The site on ribosome-binding factor A from Legionellales poses a mixed chemical problem. Helices lie beside a strand, and the surface they share combines aliphatic and aromatic side chains with charged and polar ones. A nanobody binding here has to cover the nonpolar parts without stranding the polar groups, which lose their water when buried and need new partners.

Target sequence: MSSSSKRVRRMADLIQREVSLILRQHVVDPRLQQLVITLVEMSPDLKSARILFTVPDAEMVDDVMQALTKASGFMRSQMAKTAELRYVPKLFFQYDAQLLQAERLSNLIDQVAPSAEQ

Starting nanobody: QVQLQESGGGLVQAGGSLRLSCAASGTTLIILIAGWYRQAPGKEREFVATIYLGGTAKYADSVKGRFTISRDNAKNTVYLQMNSLKPEDTAVYYCAVALGLPLDDGGEYDYWGQGTQVTVSS

The predicted pose of the binder on its target:
Amino acid sequence: MSSSSKRVRRMADLIQREVSLILRQHVVDPRLQQLVITLVEMSPDLKSARILFTVPDAEMVDDVMQALTKASGFMRSQMAKTAELRYVPKLFFQYDAQLLQAERLSNLIDQVAPSAEQ
Amino acid sequence: QVQLQESGGGLVQAGGSLRLSCAASGTTLIILIAGWYRQAPGKEREFVATIYLGGTAKYADSVKGRFTISRDNAKNTVYLQMNSLKPEDTAVYYCAVALGLPLDDGGEYDYWGQGTQVTVSS
Repeated sequence: MSSSSKRVRRMADLIQREVSLILRQHVVDPRLQQLVITLVEMSPDLKSARILFTVPDAEMVDDVMQALTKASGFMRSQMAKTAELRYVPKLFFQYDAQLLQAERLSNLIDQVAPSAEQ
Repeated sequence: QVQLQESGGGLVQAGGSLRLSCAASGTTLIILIAGWYRQAPGKEREFVATIYLGGTAKYADSVKGRFTISRDNAKNTVYLQMNSLKPEDTAVYYCAVALGLPLDDGGEYDYWGQGTQVTVSS
């Protein structure tokens, strides 16, 4: 149990590191320069990864998704070169709205609206 | 378990309007991509409209100018406003949603609604 959970967590950390590096150092599309990966969750069988991301504005998400789709073959090719990966898992990018929700709640608290918790 | 609840269908005269709703529950994730599809008796399911999280929308040629897809991210709900309805629009309408963007095999919707009937009489 503990070793299986450590393996899943280690793989998630690896995927987060590798995808972030590829986006920062190898992909030149300006739409992807402000993308931040906030969390990676691996499936128990290690065959798929949910990659939560955020961007400064929700209005950017559609352009970011187009850029990710365009870069997908290149990103998978770069990931396949990593010796620590036996295979590249299926990648599912999901928008992380929790930072926007937390910021909204913080602003309401500052405006003396303490009952507006989530 | 993610569930989709469609509503807003019914019987309407040609030239009339209907508004369909599709609400996602059972998740804390905001819908990334949503679509409406329709299937008339004896025909294959066909694309109607899709909307992305940021508001970008795409339509089938047969409905452009008459249908508008929209979304309310706070309610995790997608809408289809159908104006200038024609008898040819008669079908069961299905909502489909994806919570993530798959990079390696094209977009597939994760969840489908049960469908809501739209009937347009002449």

Residues are numbered sequentially along each chain, not by an antibody scheme. All structures and outcomes here come from computational prediction, and no binding has been measured in the laboratory.

In the starting model, the binder's CDR3 runs along a target strand. Binder L101 and L103 form backbone hydrogen bonds with target F93 and L91, while their side chains reach the neighbouring helices, and binder D104 makes a salt bridge with target R76. CDR2 gathers around target D62, and CDR1 touches target M65 and A97. Each variant is made from the running best and compared with it.

L99I, in CDR3, comes out behind in the prediction. The binder's leucine only grazes target F93 and Q94, yet with isoleucine the model cannot place the binder reliably. So light a contact does not explain the result. Branching next to the backbone may disturb the shape of the loop.

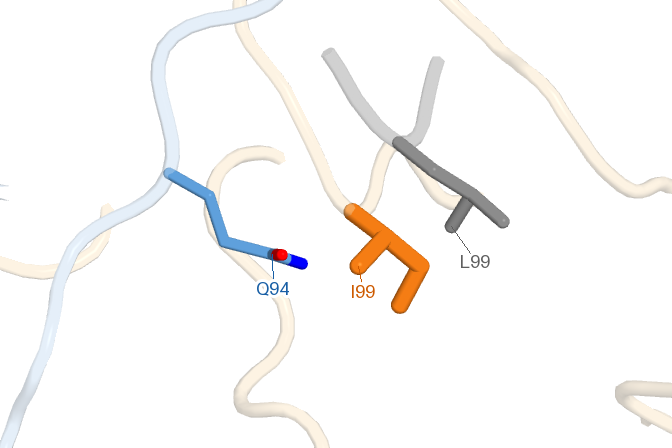
L99I is shown near target Q94, with the old side chain in gray, the new one in orange and target residues in blue. These views use one predicted model apiece and draw its polar contacts as dashes; the description keeps to bonds found in a majority of the models.

L32I, in CDR1, comes out behind in the prediction. Binder L32 rests against target M65, and the isoleucine variant has no dependable binding position. The two side chains are equal in size and similarly hydrophobic, so the shape of leucine probably matters here. The starting design remains the running best.

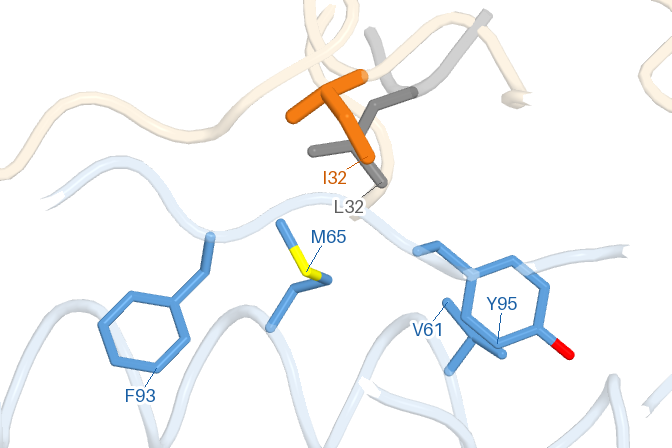
L32I is shown with target V61, M65, F93 and Y95.

With G100T, in CDR3, the prediction puts the variant ahead. Glycine has only a faint contact with target F93 and Q94, whereas threonine lies against Q94, although binder I30 loses touch with target A97. Threonine favors an extended backbone and offers a small, partly polar side chain, which plausibly suits a segment running beside a strand. The edit is carried forward.

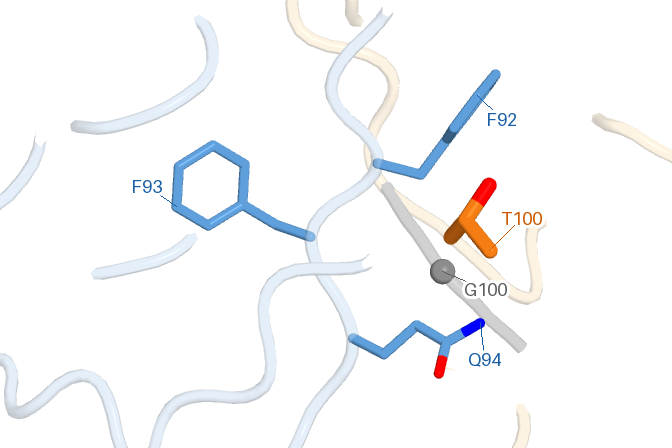
G100T is shown beside target F92, F93 and Q94.

I33Y, in CDR1, comes out ahead in the prediction and joins the running best. Neither residue holds a steady contact with the target, but the adjacent binder L32 now reaches target Y95. Any benefit is likely to be indirect, perhaps through the tyrosine supporting the binder's own loops.

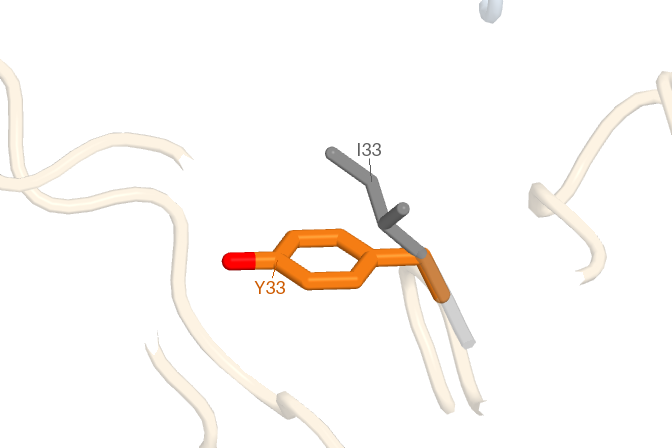
I33Y is shown with no target residue close enough to be drawn.

For P102N, in CDR3, the predicted result is ahead of the running best, and the edit is kept. Both side chains lie against target F92, so the contacts do not account for the gain. This position sits between the two binder leucines that hydrogen-bond to the target strand, and removing proline's ring may let that stretch of backbone settle more easily.

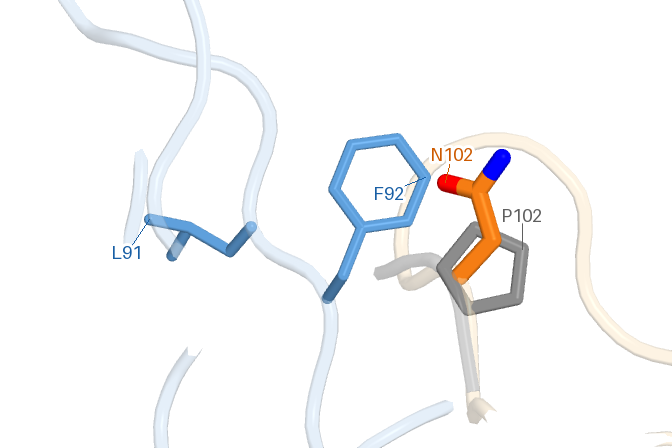
P102N is shown next to target L91 and F92.

L99E, in CDR3, comes out about level in the prediction and is not adopted. Glutamate skims target F93 and Q94 just as leucine does, and binder I30 regains target A97. The position evidently does not need a hydrophobic side chain. Like leucine and unlike isoleucine, glutamate is unbranched at its first side-chain carbon, which fits the idea that local shape matters more than polarity.

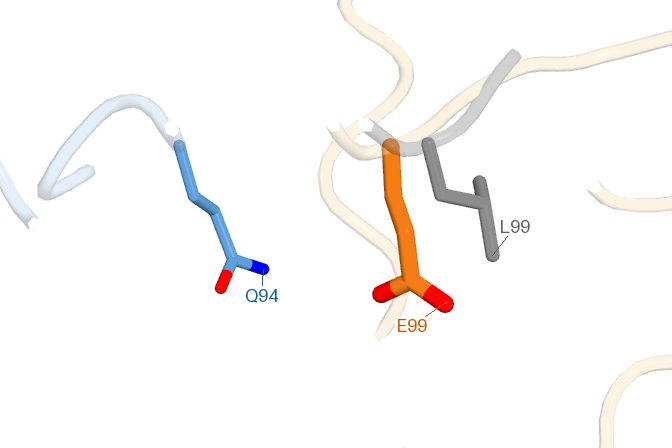
L99E is shown near target Q94.

I30P+L101P, in CDR1 and CDR3, falls far behind in the prediction. In the running best, binder I30 touches target Y95, while binder L101 covers target M65 and L68 and pairs its backbone with F93. Neither proline keeps a steady contact, and the binder docks differently. Proline has no backbone NH to donate and lacks leucine's reach, so L101P is a plausible cause, but the two edits are not tested separately.

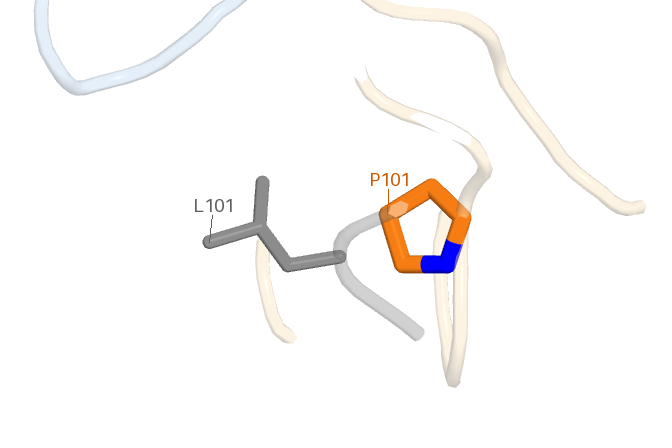
L101P is shown with the old binder laid onto the new pose and no target residue close enough to be drawn.

I30G+D104N, also in CDR1 and CDR3, lands behind in the prediction. Glycine gives up the contact with target Y95. Asparagine replaces the salt bridge to target R76 with a neutral hydrogen bond, touches target K90 and hydrogen-bonds to the backbone of target L91. Nearby, binder L101 gains contact with target F93, but binder L103 loses side-chain contact with target M75 and L91. The new contacts do not appear to repay the losses, though the cost could come from the missing charge, the missing isoleucine or both.

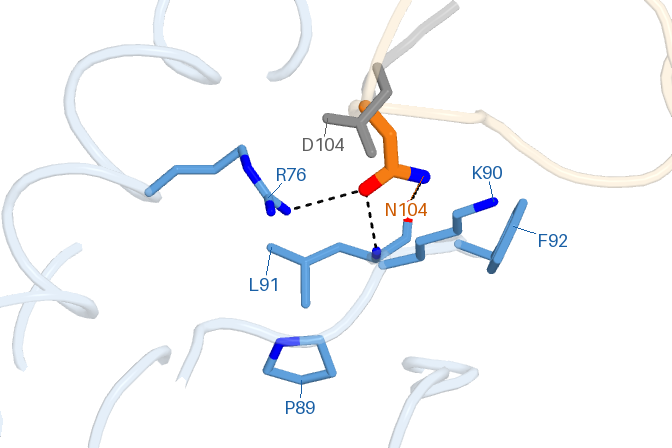
D104N is shown with target R76, K90, L91 and F92.

T28I+L53F, in CDR1 and CDR2, comes out ahead in the prediction and becomes the running best. Threonine has no steady contact, and isoleucine just brushes target Q101. Phenylalanine keeps the leucine's partners, meeting target V61 and Y95 with its side chain and D62 with its backbone. A broad aromatic ring may fill the space by the valine and tyrosine better, although neither edit can take the credit alone.

The surrounding contacts shift too. Binder I30 returns to target A97, while binder L29, L32 and Y52 lose their side-chain contacts with target Q94, Y95 and D62, respectively.

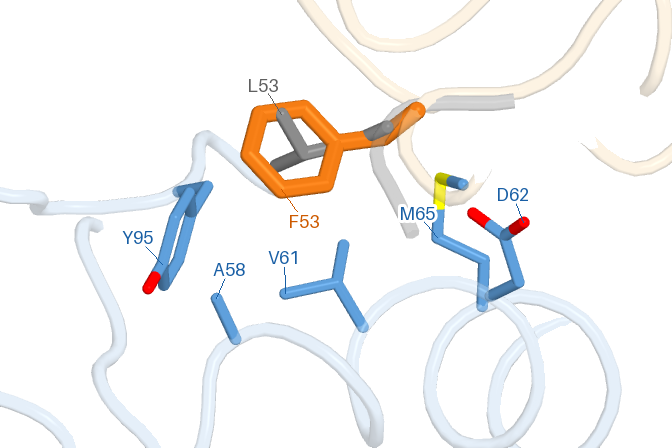
L53F is shown among target A58, V61, D62, M65 and Y95.

I30V, in CDR1, leaves the prediction essentially unchanged. Isoleucine touches target A97, and the shorter valine touches target Y95 instead. Either branched hydrophobic residue seems able to find a partner on this part of the surface. The running best keeps I30.

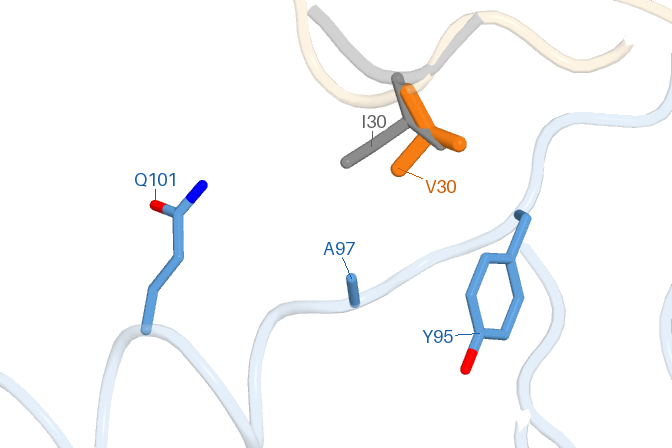
I30V is shown with target Y95, A97 and Q101.

With L103R, in CDR3, the variant comes out far behind in the prediction. The binder's leucine nestles among target L68, S72, L91 and F93, and its backbone pairs with L91. With arginine, no reliable docking emerges. The likely reason is that a long, charged side chain cannot be accommodated in this mostly nonpolar pocket between helix and strand.

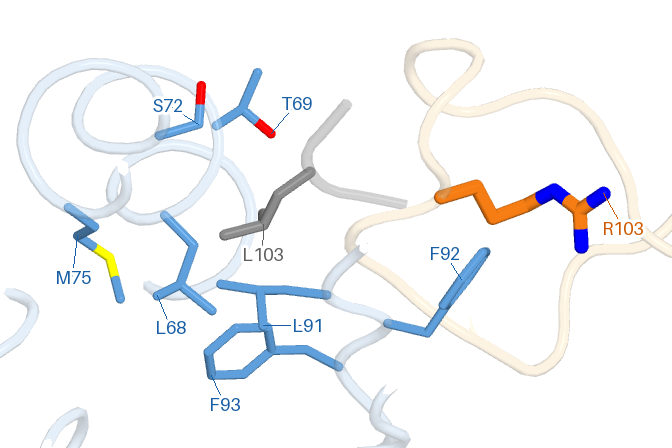
L103R is shown with the variant laid onto the earlier design's pose, among target L68, S72, L91 and F93.

F53W, in CDR2, roughly ties with the running best in the prediction. Tryptophan meets the same target V61 and Y95 and preserves the backbone hydrogen bond to D62. Elsewhere, binder I28 reaches target L99 and E103, and the backbone of binder T56 gains a hydrogen bond to target D62. There appears to be room for a larger ring but no clear reward for it, and F53 stays.

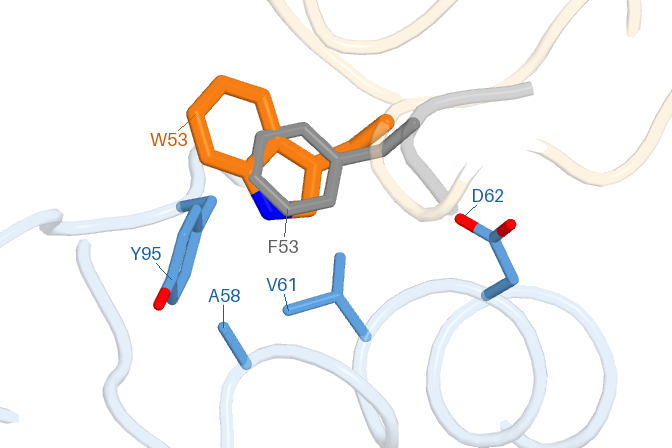
F53W is shown with target A58, V61, D62 and Y95.

For I28Y, in CDR1, the prediction is about even. Tyrosine leans against target Q101, which isoleucine only brushes. A fuller contact with this polar side chain seems to add little, so the edit is not carried forward.

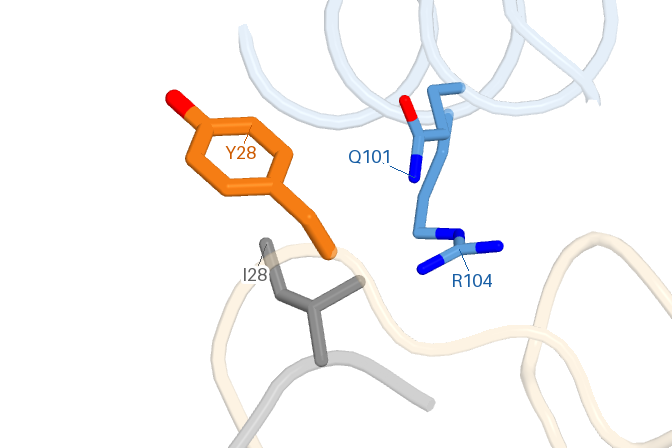
I28Y is shown near target Q101 and R104.

L32F+F53S, in CDR1 and CDR2, ends up far behind in the prediction. In the running best, binder L32 contacts target M65 and binder F53 covers target V61 and Y95, but the variant cannot be placed with confidence. Serine removes most of the hydrophobic surface at position 53, while phenylalanine changes the size and shape of a position that is already sensitive to isoleucine. Either edit could be responsible.

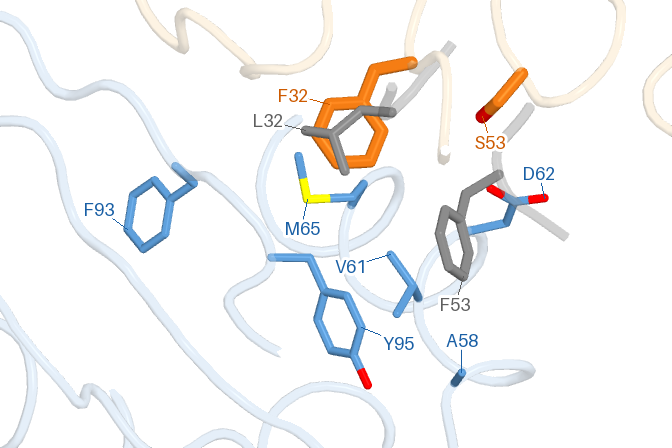
L32F+F53S is shown with target V61, D62, M65, F93 and Y95.

Y52L+G106P, in CDR2 and CDR3, moves ahead in the prediction, and both edits are kept. Tyrosine contacts target M65, whereas leucine fits against D62, M65 and Q66 along the same helix. Proline reaches target T69, where glycine has no steady contact. Binder I28 also gains target L99 and E103, and binder T56 adds a backbone hydrogen bond to target D62. The smaller leucine may sit closer to the helix, and proline may stiffen CDR3 while adding nonpolar surface, but their contributions cannot be separated.

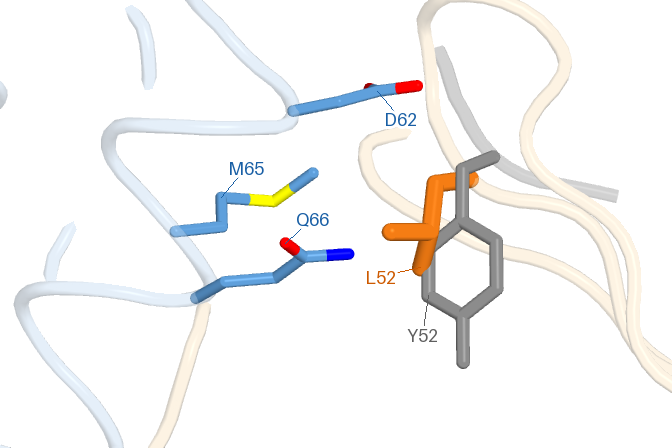
Y52L is shown against target D62, M65 and Q66.

I28T+F53L, in CDR1 and CDR2, comes out behind in the prediction. Both edits restore starting residues. Threonine loses the isoleucine's contacts with target L99 and E103, and leucine keeps target Y95 and the backbone bond to D62 but no longer reaches V61. Binder L101 also loses target M65, while binder L29 picks up target Q94. This supports keeping I28 and F53 as a pair, probably for their greater hydrophobic coverage, without showing which matters more.

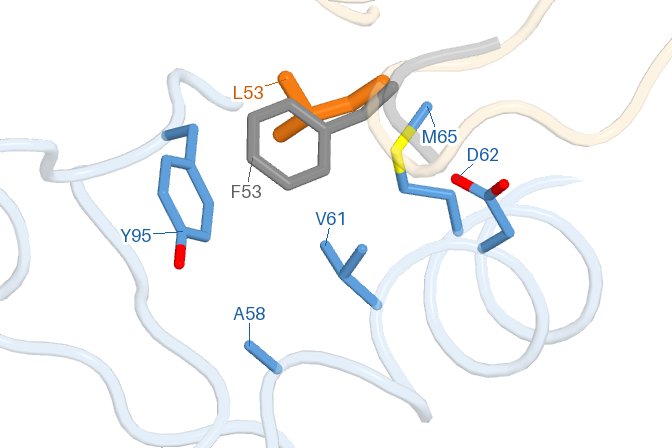
F53L is shown with target A58, V61, D62, M65 and Y95.

The best design overall carries T28I+I33Y+Y52L+L53F+G100T+P102N+G106P. It comes out far ahead of the starting nanobody in the prediction, and its interface is modelled with confidence.

Final nanobody: QVQLQESGGGLVQAGGSLRLSCAASGTILIILYAGWYRQAPGKEREFVATILFGGTAKYADSVKGRFTISRDNAKNTVYLQMNSLKPEDTAVYYCAVALTLNLDDPGEYDYWGQGTQVTVSS

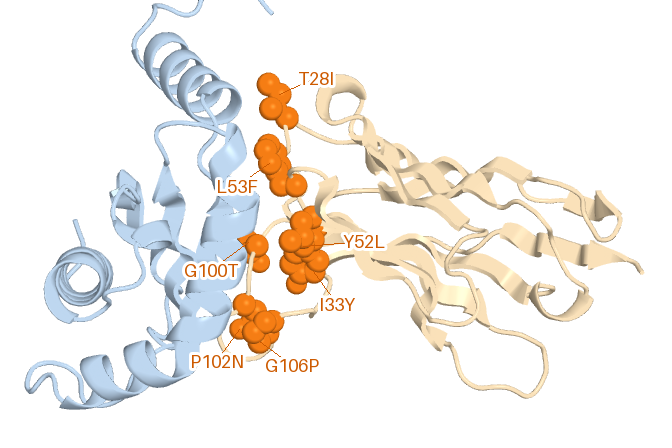
The whole final complex is shown with the target in pale blue, the binder in pale orange and the side chains that differ from the start as orange spheres.

The predictions favor a binder that pairs its CDR3 backbone with the target strand at L91 and F93 and fills the adjoining nonpolar surface. Binder L101 covers target M65 and L68, and binder L103 occupies the pocket formed by target L68, S72, L91 and F93. Around them, the small polar side chains of binder T100 and N102 are favored along target F92 and Q94. Binder D104 supplies a negative charge opposite target R76, although its value is not tested alone.

On the helix side, the favored designs surround target D62 with hydrogen bonds from the backbone of binder residues 53 to 56 and the side chain of T56. They place an aromatic ring, phenylalanine or tryptophan, at binder position 53 against target V61 and Y95, and leucine at position 32 against target M65. Binder L52 and P106 are favored as a pair, and Y33 seems to help from outside the interface. The CDR1 edge is more forgiving, accepting isoleucine or tyrosine at 28 and isoleucine or valine at 30.

The predictions argue most clearly against arginine at binder position 103, and also against isoleucine at 32 or 99. On the weaker evidence of paired edits, they discourage proline at 30 or 101, glycine at 30, phenylalanine at 32, serine at 53 and loss of the charge at 104.